Side-chain replacements in a minibinder against a UPF0033 protein

A proline at the start of a helix marks this site on a UPF0033 domain-containing protein from Pseudomonadota. Hydrophobic side chains lie beside it, with charged and polar ones around them. The structures and binding outcomes described here are all computed predictions rather than measurements.

Target sequence: MADSPEIAHFLDISNDICPMTFVKTKLFLERLDAGALLDVRLKGPEPLNNVPRSVRDHGHEILSLAPEDPARPETDAPHRLVIRKTA

Starting binder, 67 residues: SAALRALAREVASEAVENYKTDPEYSRRFSKREAVPNVRRQARKDYSDPRLVRLIVRQYRRELAAYQ

Folding the sequences together gives this model.
């Protein structure tokens, strides 16, 4: 689905640990236009708690957060976080 | 260069913000331990050693000032 223009921005931080999960997400969002969507792949109890909290604290909207594979809901398995950049 | 210094400040500032606002992270890493952790991550993410040195220097400075 490389040709889906609605979610044109993808960031995979599933191999990062804090603080880089936090840093990479925020710096990516800073470069986006208002209204753009960012799809973030992440895992682990720490990033799953901290990244969505940071995103909301900076005024961006979380559209969804769900396991990438519904059969693997544990925090150590990959999840997808969809963010809308606000103005 | 000015571009490298600007990027280093941005990365370091956000990493310090994470330390300040994530109690699980700050509980696991003392300030002493957080600096080498950031160095290891920056060396993984950035190929330019000048940028890595600037990030670590700025992070150490700002983290030491945090009370």
């Amino acid at each position: 689905m490389a040709d889906s223009p609605e979610i044109a921005h993808f960031l995979d931080i599933s191999n990062d640990i804090c603080p880089m999960t936090f840093v990479k997400t925020k710096l990516f969002l800073e470069r986006l236009d208002a209204g753009a969507l960012l799809d973030v792949r992440l895992k682990g109890p720490e990033p799953l708690n901290n990244v969505p909290r940071s995103v909301r604290d900076h005024g961006h909207e979380i559209l969804s957060l769900a396991p990438e594979d519904p059969a693997r809901p544990e925090t150590d398995a990959p999840h997808r976080l969809v963010i809308r950049k606000t103005a | 260069s000015a571009a490298l210094r600007a990027l280093a400040r941005e990365v370091a500032s956000e990493a310090v913000e994470n330390y300040k606002t994530d109690p699980e992270y700050s509980r696991r890493f003392s300030k002493r331990e957080a600096v080498p952790n950031v160095r290891r991550q920056a060396r993984k993410d950035y190929s330019d050693p000048r940028l890595v040195r600037l990030i670590v220097r700025q992070y150490r400075r700002e983290l030491a000032a945090y009370q």

At the outset, binder Ala15, Asn18, Tyr25 and Val38 gather around that proline, target Pro19. Every replacement is made in the binder, and each mutant is compared with its parent, the best design up to that point.

1. What follows from p.Asn18Tyr in helix 1 with p.Asp22Trp in the next loop? The pair is expected to enhance affinity and is carried forward. Tyr18 still rests on target Pro19 and Phe22, adding contact with Cys18 and hydrogen bonds to Glu46 and Asn50. Trp22 gives up aspartate's hydrogen bond to target Asn50 but lies against Asn50 and Arg53. Removing a negative charge beside target Glu46 may contribute, although neither replacement is tested alone.

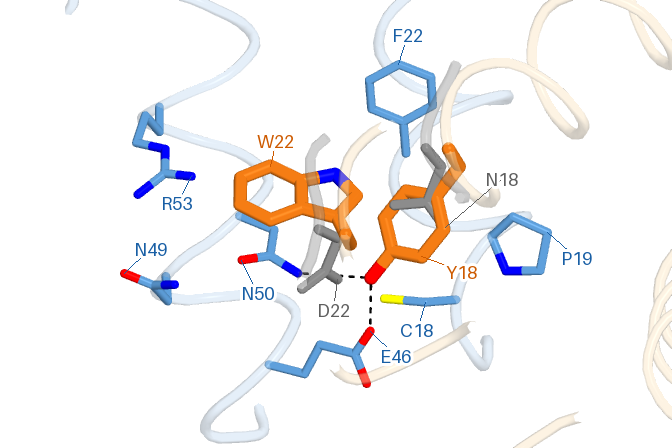
Binder p.Asn18Tyr and p.Asp22Trp are shown with old side chains in gray, new ones in orange, and target residues including Pro19, Glu46 and Asn50 in blue. Only one of the repeated predictions is pictured each time, with dashes for its possible hydrogen bonds; only those that persist from model to model count as bonds in the text.

2. How does the binder fare with p.Tyr25Leu in helix 2 and p.Asn37Leu in helix 3? Expected affinity falls sharply, so the parent stays. In the parent, Tyr25 touches target Pro19 and Asn37 hydrogen-bonds to the backbone of target Cys18. Leucine offers neither an aromatic ring nor a polar group, which could matter, but the mutant cannot be placed reliably on the target.

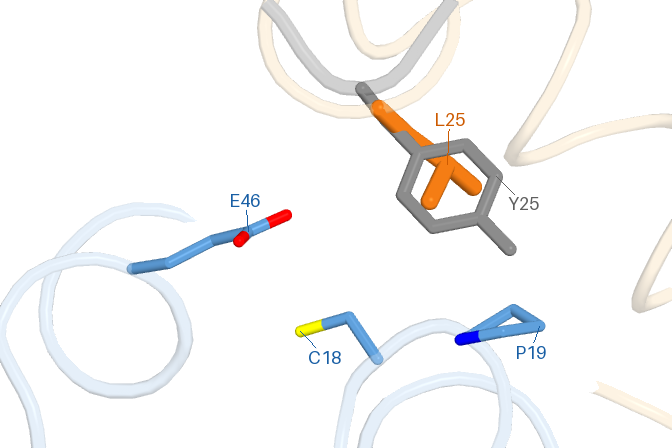
Binder p.Tyr25Leu is overlaid on the parent's pose near target Cys18, Pro19 and Glu46.

3. What do p.Val38Ala and p.Lys44Arg, both in helix 3, do together? They are expected to reduce affinity greatly and are dropped. The parent's Val38 meets target Pro19, and its Lys44 hydrogen-bonds to the backbone of target Asn15. Alanine may leave a gap beside the proline, while arginine keeps the charge but changes its geometry. With no dependable model of the complex, the cause stays open.

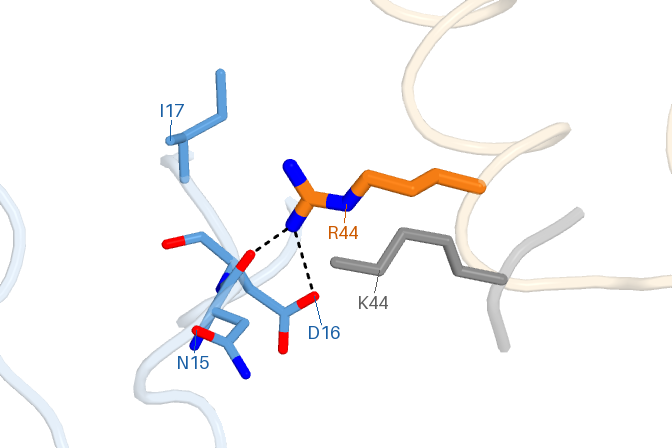
Binder p.Lys44Arg appears with target Asn15, Asp16 and Ile17.

4. What happens when helix 1 takes p.Glu14Ala and p.Tyr18Asn? Enhanced affinity is expected, and this mutant becomes the parent. Ala14 keeps only the contact with target Val23, shedding glutamate's salt bridge to Lys26, its contact with Leu27 and its proximity to negatively charged Glu30. The restored Asn18 lets go of target Cys18 and Glu46 but retains Pro19, Phe22 and the hydrogen bond to Asn50. Binder Lys44 also gains a salt bridge to target Asp16. Relief of repulsion is plausible, but the credit belongs to the pair.

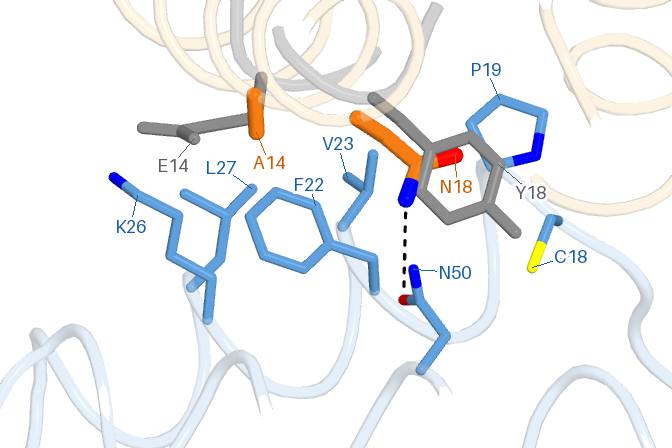
Binder p.Glu14Ala and p.Tyr18Asn are drawn with target residues including Pro19, Val23, Lys26 and Asn50.

5. What is the effect of p.Tyr25Lys in helix 2 with p.Lys44Met in helix 3? Predicted affinity is much reduced, and neither is kept. Binder Tyr25 lies against target Cys18 and Pro19, a nonpolar surface that probably suits a charged lysine poorly. Methionine cannot reproduce Lys44's hydrogen bond to target Asn15 or its salt bridge to Asp16. Either loss could matter, and the mutant's placement is uncertain.

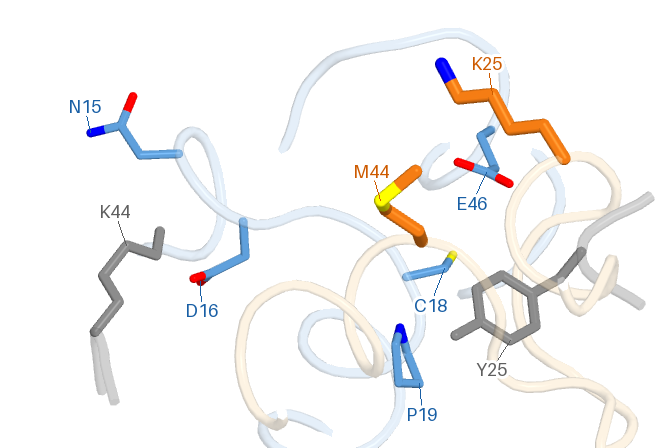
Binder p.Tyr25Lys and p.Lys44Met are superimposed on the parent's pose beside target Asn15, Asp16, Cys18 and Pro19.

6. How do p.Ala14Phe in helix 1 and p.Gln41Tyr in helix 3 compare with the parent? They are expected to reduce affinity severely and are set aside. The parent's Ala14 sits against target Val23, while its Gln41 touches target Ile17 and Met20 and hydrogen-bonds to the Cys18 backbone. Aromatic rings may crowd these spots, though no trustworthy arrangement emerges to confirm it.

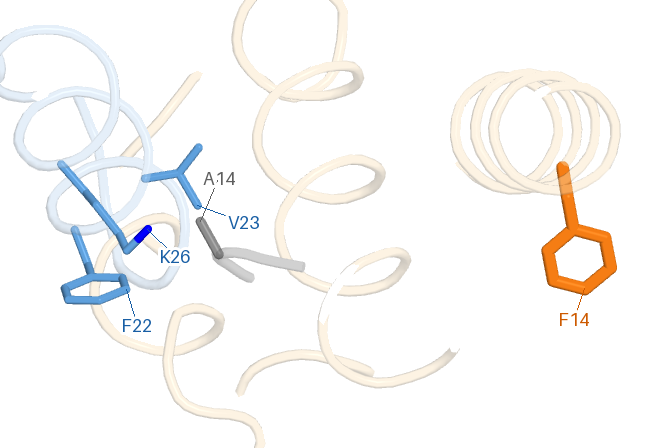
Binder p.Ala14Phe is laid onto the parent's pose by target Phe22, Val23 and Lys26.

7. What comes of the neighboring helix 3 replacements p.Asn37Tyr and p.Val38Arg? A large reduction in affinity is expected, leaving the parent in place. Binder Asn37 only grazes the target, whereas Val38 rests on target Pro19. A long, charged arginine seems ill suited to that nonpolar contact, but the new contacts are unresolved and tyrosine may share the blame.

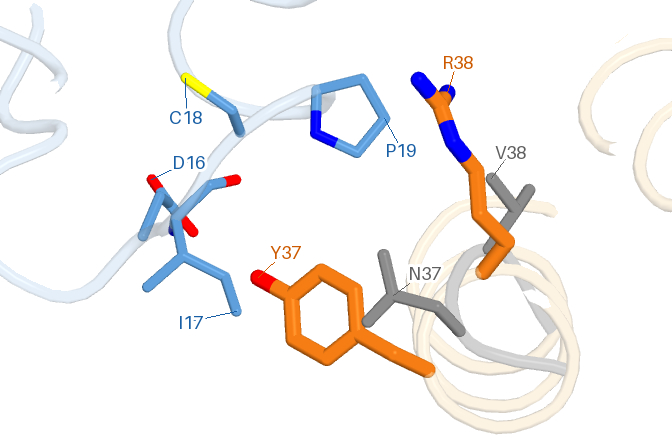
Binder p.Asn37Tyr and p.Val38Arg are overlaid on the parent's pose with target Asp16, Ile17, Cys18 and Pro19.

8. What does the loop replacement p.Trp22Asn do alone? It is expected to enhance affinity and joins the parent. Tryptophan spreads over target Glu46, Asn50 and Arg53, while asparagine stays against Asn50 and hydrogen-bonds to Glu46. A small neutral amide appears to match this polar patch better than a large ring. Elsewhere, binder Glu17 gains a salt bridge to target Lys26, and binder Lys44 loses its bridge to target Asp16.

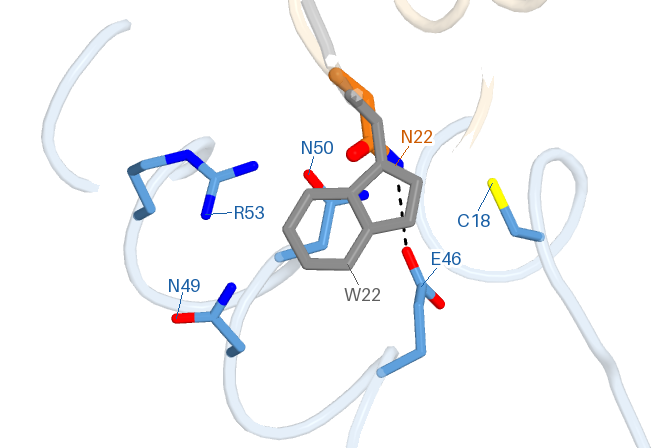
Binder p.Trp22Asn is shown among target residues including Glu46, Asn50 and Arg53.

9. How does helix 1 respond to p.Ala15Val? Expected affinity drops steeply, so alanine stays. Ala15 touches target Pro19, but valine meets Val23 instead. Binder Val38 also loses the proline, and binder Asn18 loses its hydrogen bond to target Asn50. The branched side chain probably needs more room than this close approach allows, disturbing its neighbors.

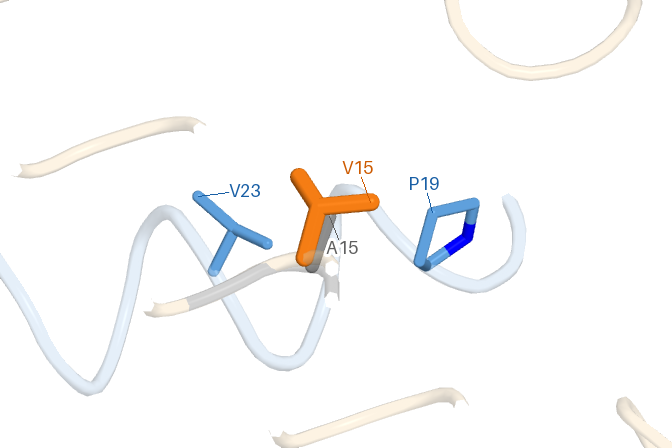
Binder p.Ala15Val appears beside target Pro19 and Val23.

10. What does reversing a helix 1 charge with p.Glu10Arg do? It is expected to leave affinity about unchanged, and the parent is retained. Glu10 lies on target Leu27 and forms a salt bridge with Arg31, whereas arginine only brushes Leu27 and Glu30. That bridge therefore seems to add little, as is common for ion pairs exposed to water.

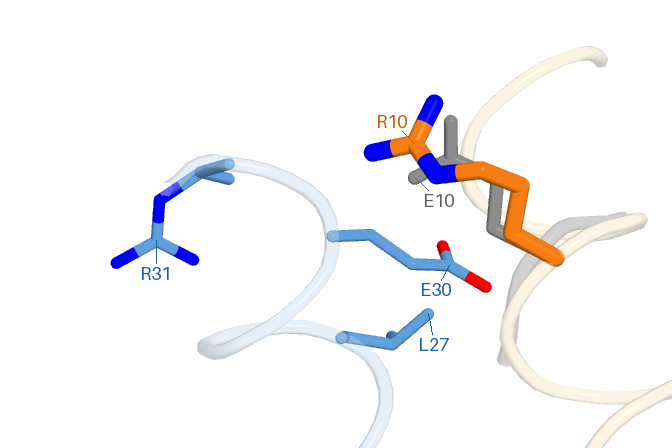
Binder p.Glu10Arg is drawn with target Leu27, Glu30 and Arg31.

11. What follows from p.Asp45Ser in helix 3? This replacement is expected to enhance affinity and is carried forward. Aspartate forms a salt bridge with target Lys24 but also sits near negatively charged target Asp16. Serine hydrogen-bonds to both, suggesting that a neutral hydroxyl suits a spot where opposite charges lie together. Binder Val11 also gains contact with target Val23, while binder Gln41 leaves target Met20.

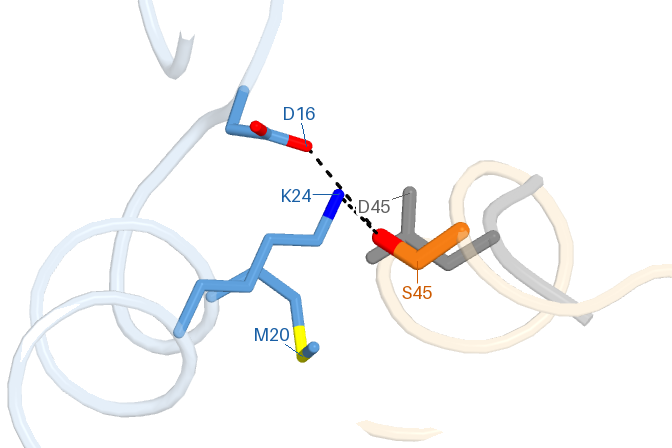
Binder p.Asp45Ser is shown with target Asp16, Met20 and Lys24.

12. How does a mutant with p.Asn18Arg in helix 1 and p.Ser45Asn in helix 3 fare? Its predicted affinity is far lower, and it is discarded. The parent's Asn18 fits against target Pro19 and Phe22 while hydrogen-bonding to Asn50, and its Ser45 links target Asp16 and Lys24. Both new side chains are larger and may spoil those fits, but no reliable pose is available to tell.

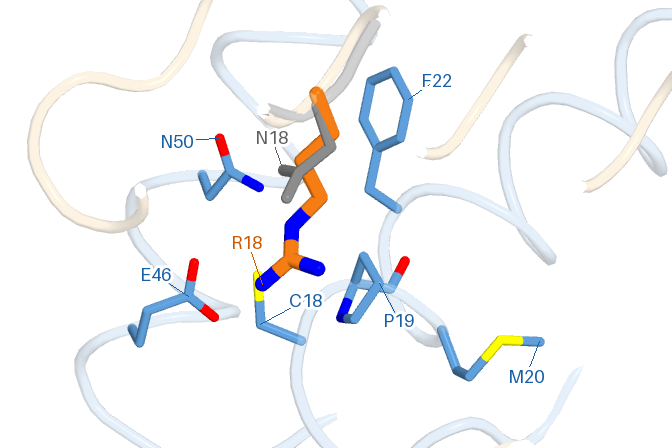
Binder p.Asn18Arg is superimposed on the parent's pose near target residues including Pro19, Phe22 and Asn50.

13. What about p.Asn18Glu in helix 1 with p.Gln41Leu in helix 3? Together they are expected to reduce affinity greatly, so the parent stands. Glu18 preserves asparagine's contacts and adds target Cys18, but brings a negative charge close to target Glu46. Leu41 keeps target Ile17 and adds Met20, while binder Ser45 loses its hydrogen bond to target Asp16. Repulsion may outweigh the extra packing, although the replacements cannot be judged separately.

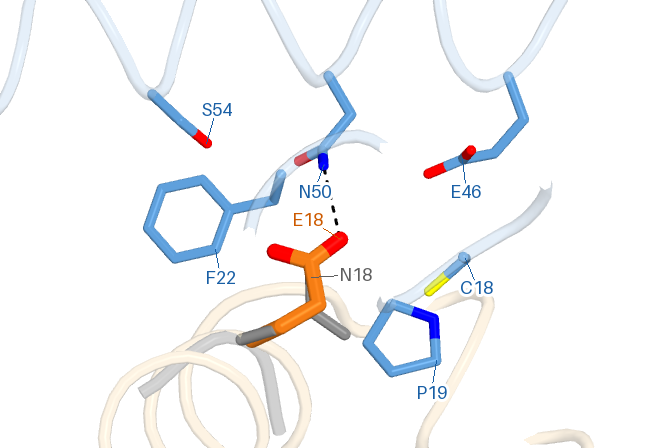
Binder p.Asn18Glu appears with target residues including Pro19, Phe22, Glu46 and Asn50.

14. What results from p.Ala42Tyr in helix 3? Strongly reduced affinity is expected, and alanine is retained. Ala42 scarcely reaches target Met20, whereas tyrosine settles against it. Over in helix 1, however, binder Glu10, Val11 and Glu17 lose their packing with target Leu27, Val23 and Lys26, respectively. Bulk on one helix may thus pry another away.

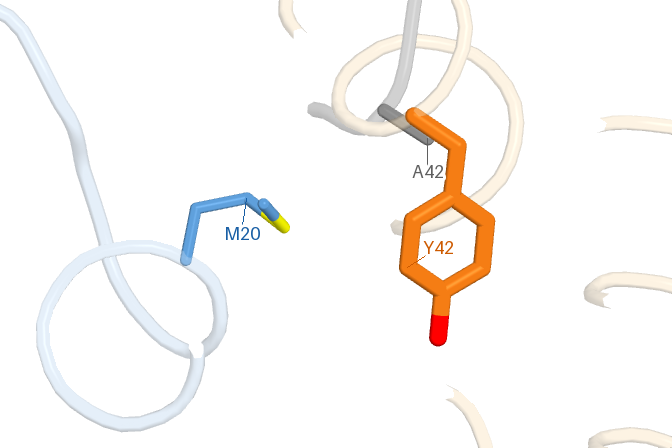
Binder p.Ala42Tyr is drawn next to target Met20.

15. How does p.Glu17Trp in helix 1 affect the design? It is expected to reduce affinity and is not kept. Glutamate touches target Phe22, forms a salt bridge with Lys26 and hydrogen-bonds to His58. Tryptophan covers target Phe22, Ser54, Asp57 and His58 without those polar bonds, and binder Asn18 loses contact with the phenylalanine. The broader surface apparently fails to repay these losses.

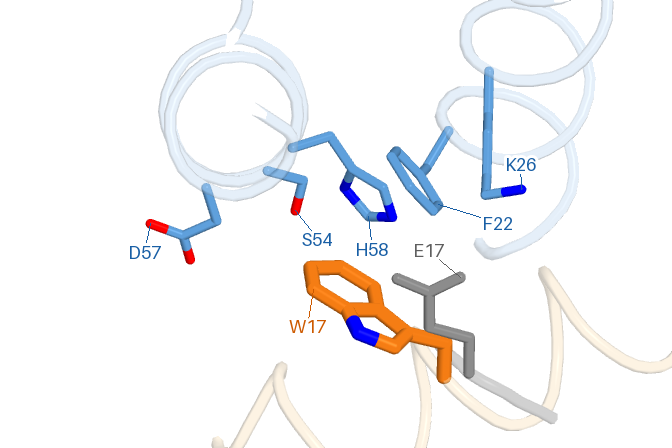
Binder p.Glu17Trp is shown with target Phe22, Lys26, Ser54, Asp57 and His58.

16. What does p.Glu10Trp do earlier in the same helix? Expected affinity falls a long way, so glutamate stays. Tryptophan trades the salt bridge to target Arg31 for packing across Leu27, Glu30 and Arg31 and a hydrogen bond to Glu30. Meanwhile, binder Val11 and Ala15 lose target Val23 and Pro19. Since arginine gives up the same bridge at no evident cost, this disturbed packing is the likelier cause.

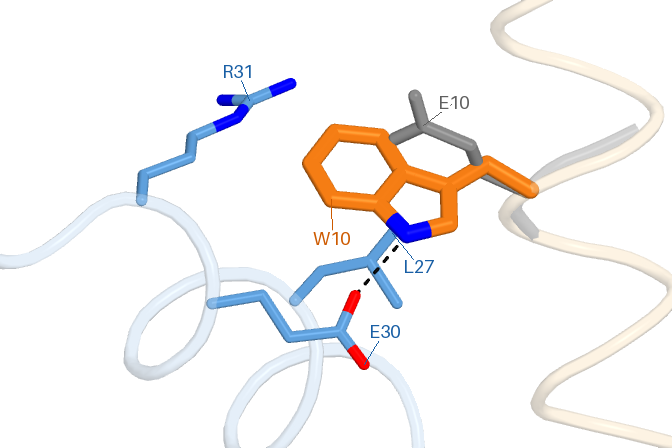
Binder p.Glu10Trp appears alongside target Leu27, Glu30 and Arg31.

17. What happens in the loop with p.Asn22Ile? The replacement is expected to reduce affinity sharply and is dropped. Asparagine hydrogen-bonds to target Glu46 and touches Asn50, but isoleucine finds no lasting partner. The binder shifts, its Tyr25 leaves target Pro19, and its Thr21 and Ser45 lose hydrogen bonds to target Arg53 and Asp16. Lack of charge seems insufficient here, and shape and polarity probably matter too.

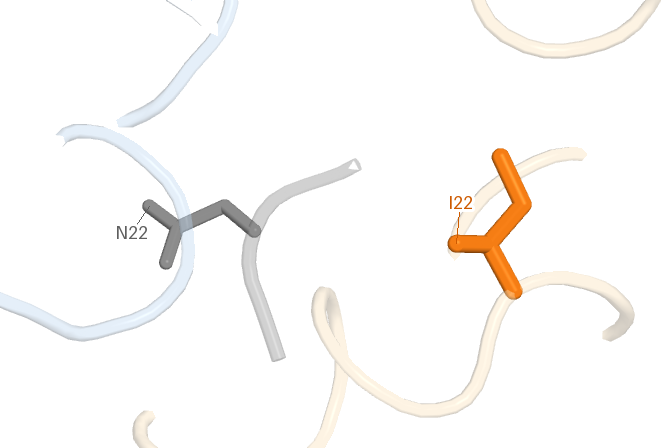
Binder p.Asn22Ile is shown with the parent laid onto the mutant's pose and no target residue near enough to draw.

The best design overall is mutant 11, which differs from the start by p.Glu14Ala, p.Asp22Asn and p.Asp45Ser. Its interface is modelled with confidence, and the replacements together are expected to enhance affinity greatly.

Final sequence: SAALRALAREVASAAVENYKTNPEYSRRFSKREAVPNVRRQARKSYSDPRLVRLIVRQYRRELAAYQ

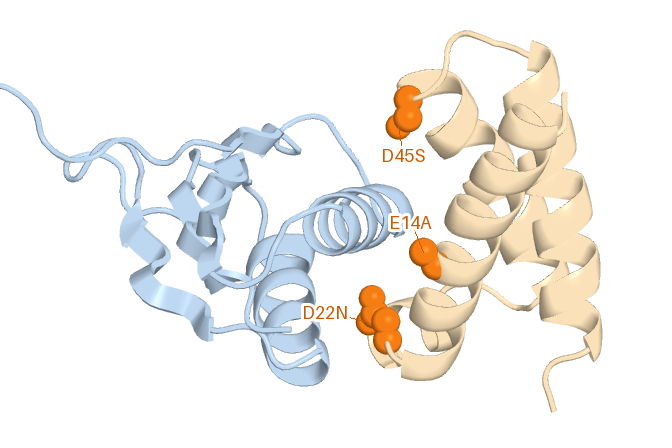
The whole final complex shows the target in pale blue and the binder in pale orange, with side chains that differ from the start as orange spheres.

For this target, the predictions favor a close fit around Pro19, supplied by binder Ala15, Asn18, Tyr25 and Val38, with binder Val11 and Ala14 against target Val23. Position 15 does better small. An alanine at 14, a neutral amide at 18, an aromatic ring at 25 and a compact hydrophobic side chain at 38 also look suitable, though that evidence comes only from paired replacements.

Around this center, the predictions favor small, neutral hydrogen-bonding groups near the target's acids: binder Asn22 for target Glu46, and binder Ser45 between target Asp16 and Lys24. Glutamate is preferred to tryptophan at binder position 17, where it faces target Lys26 and His58. The predictions argue against negative charge near target Asp16 or Glu46, isoleucine at binder position 22, and large rings at binder positions 10, 17 and 42, where added local contact comes with losses elsewhere in the interface.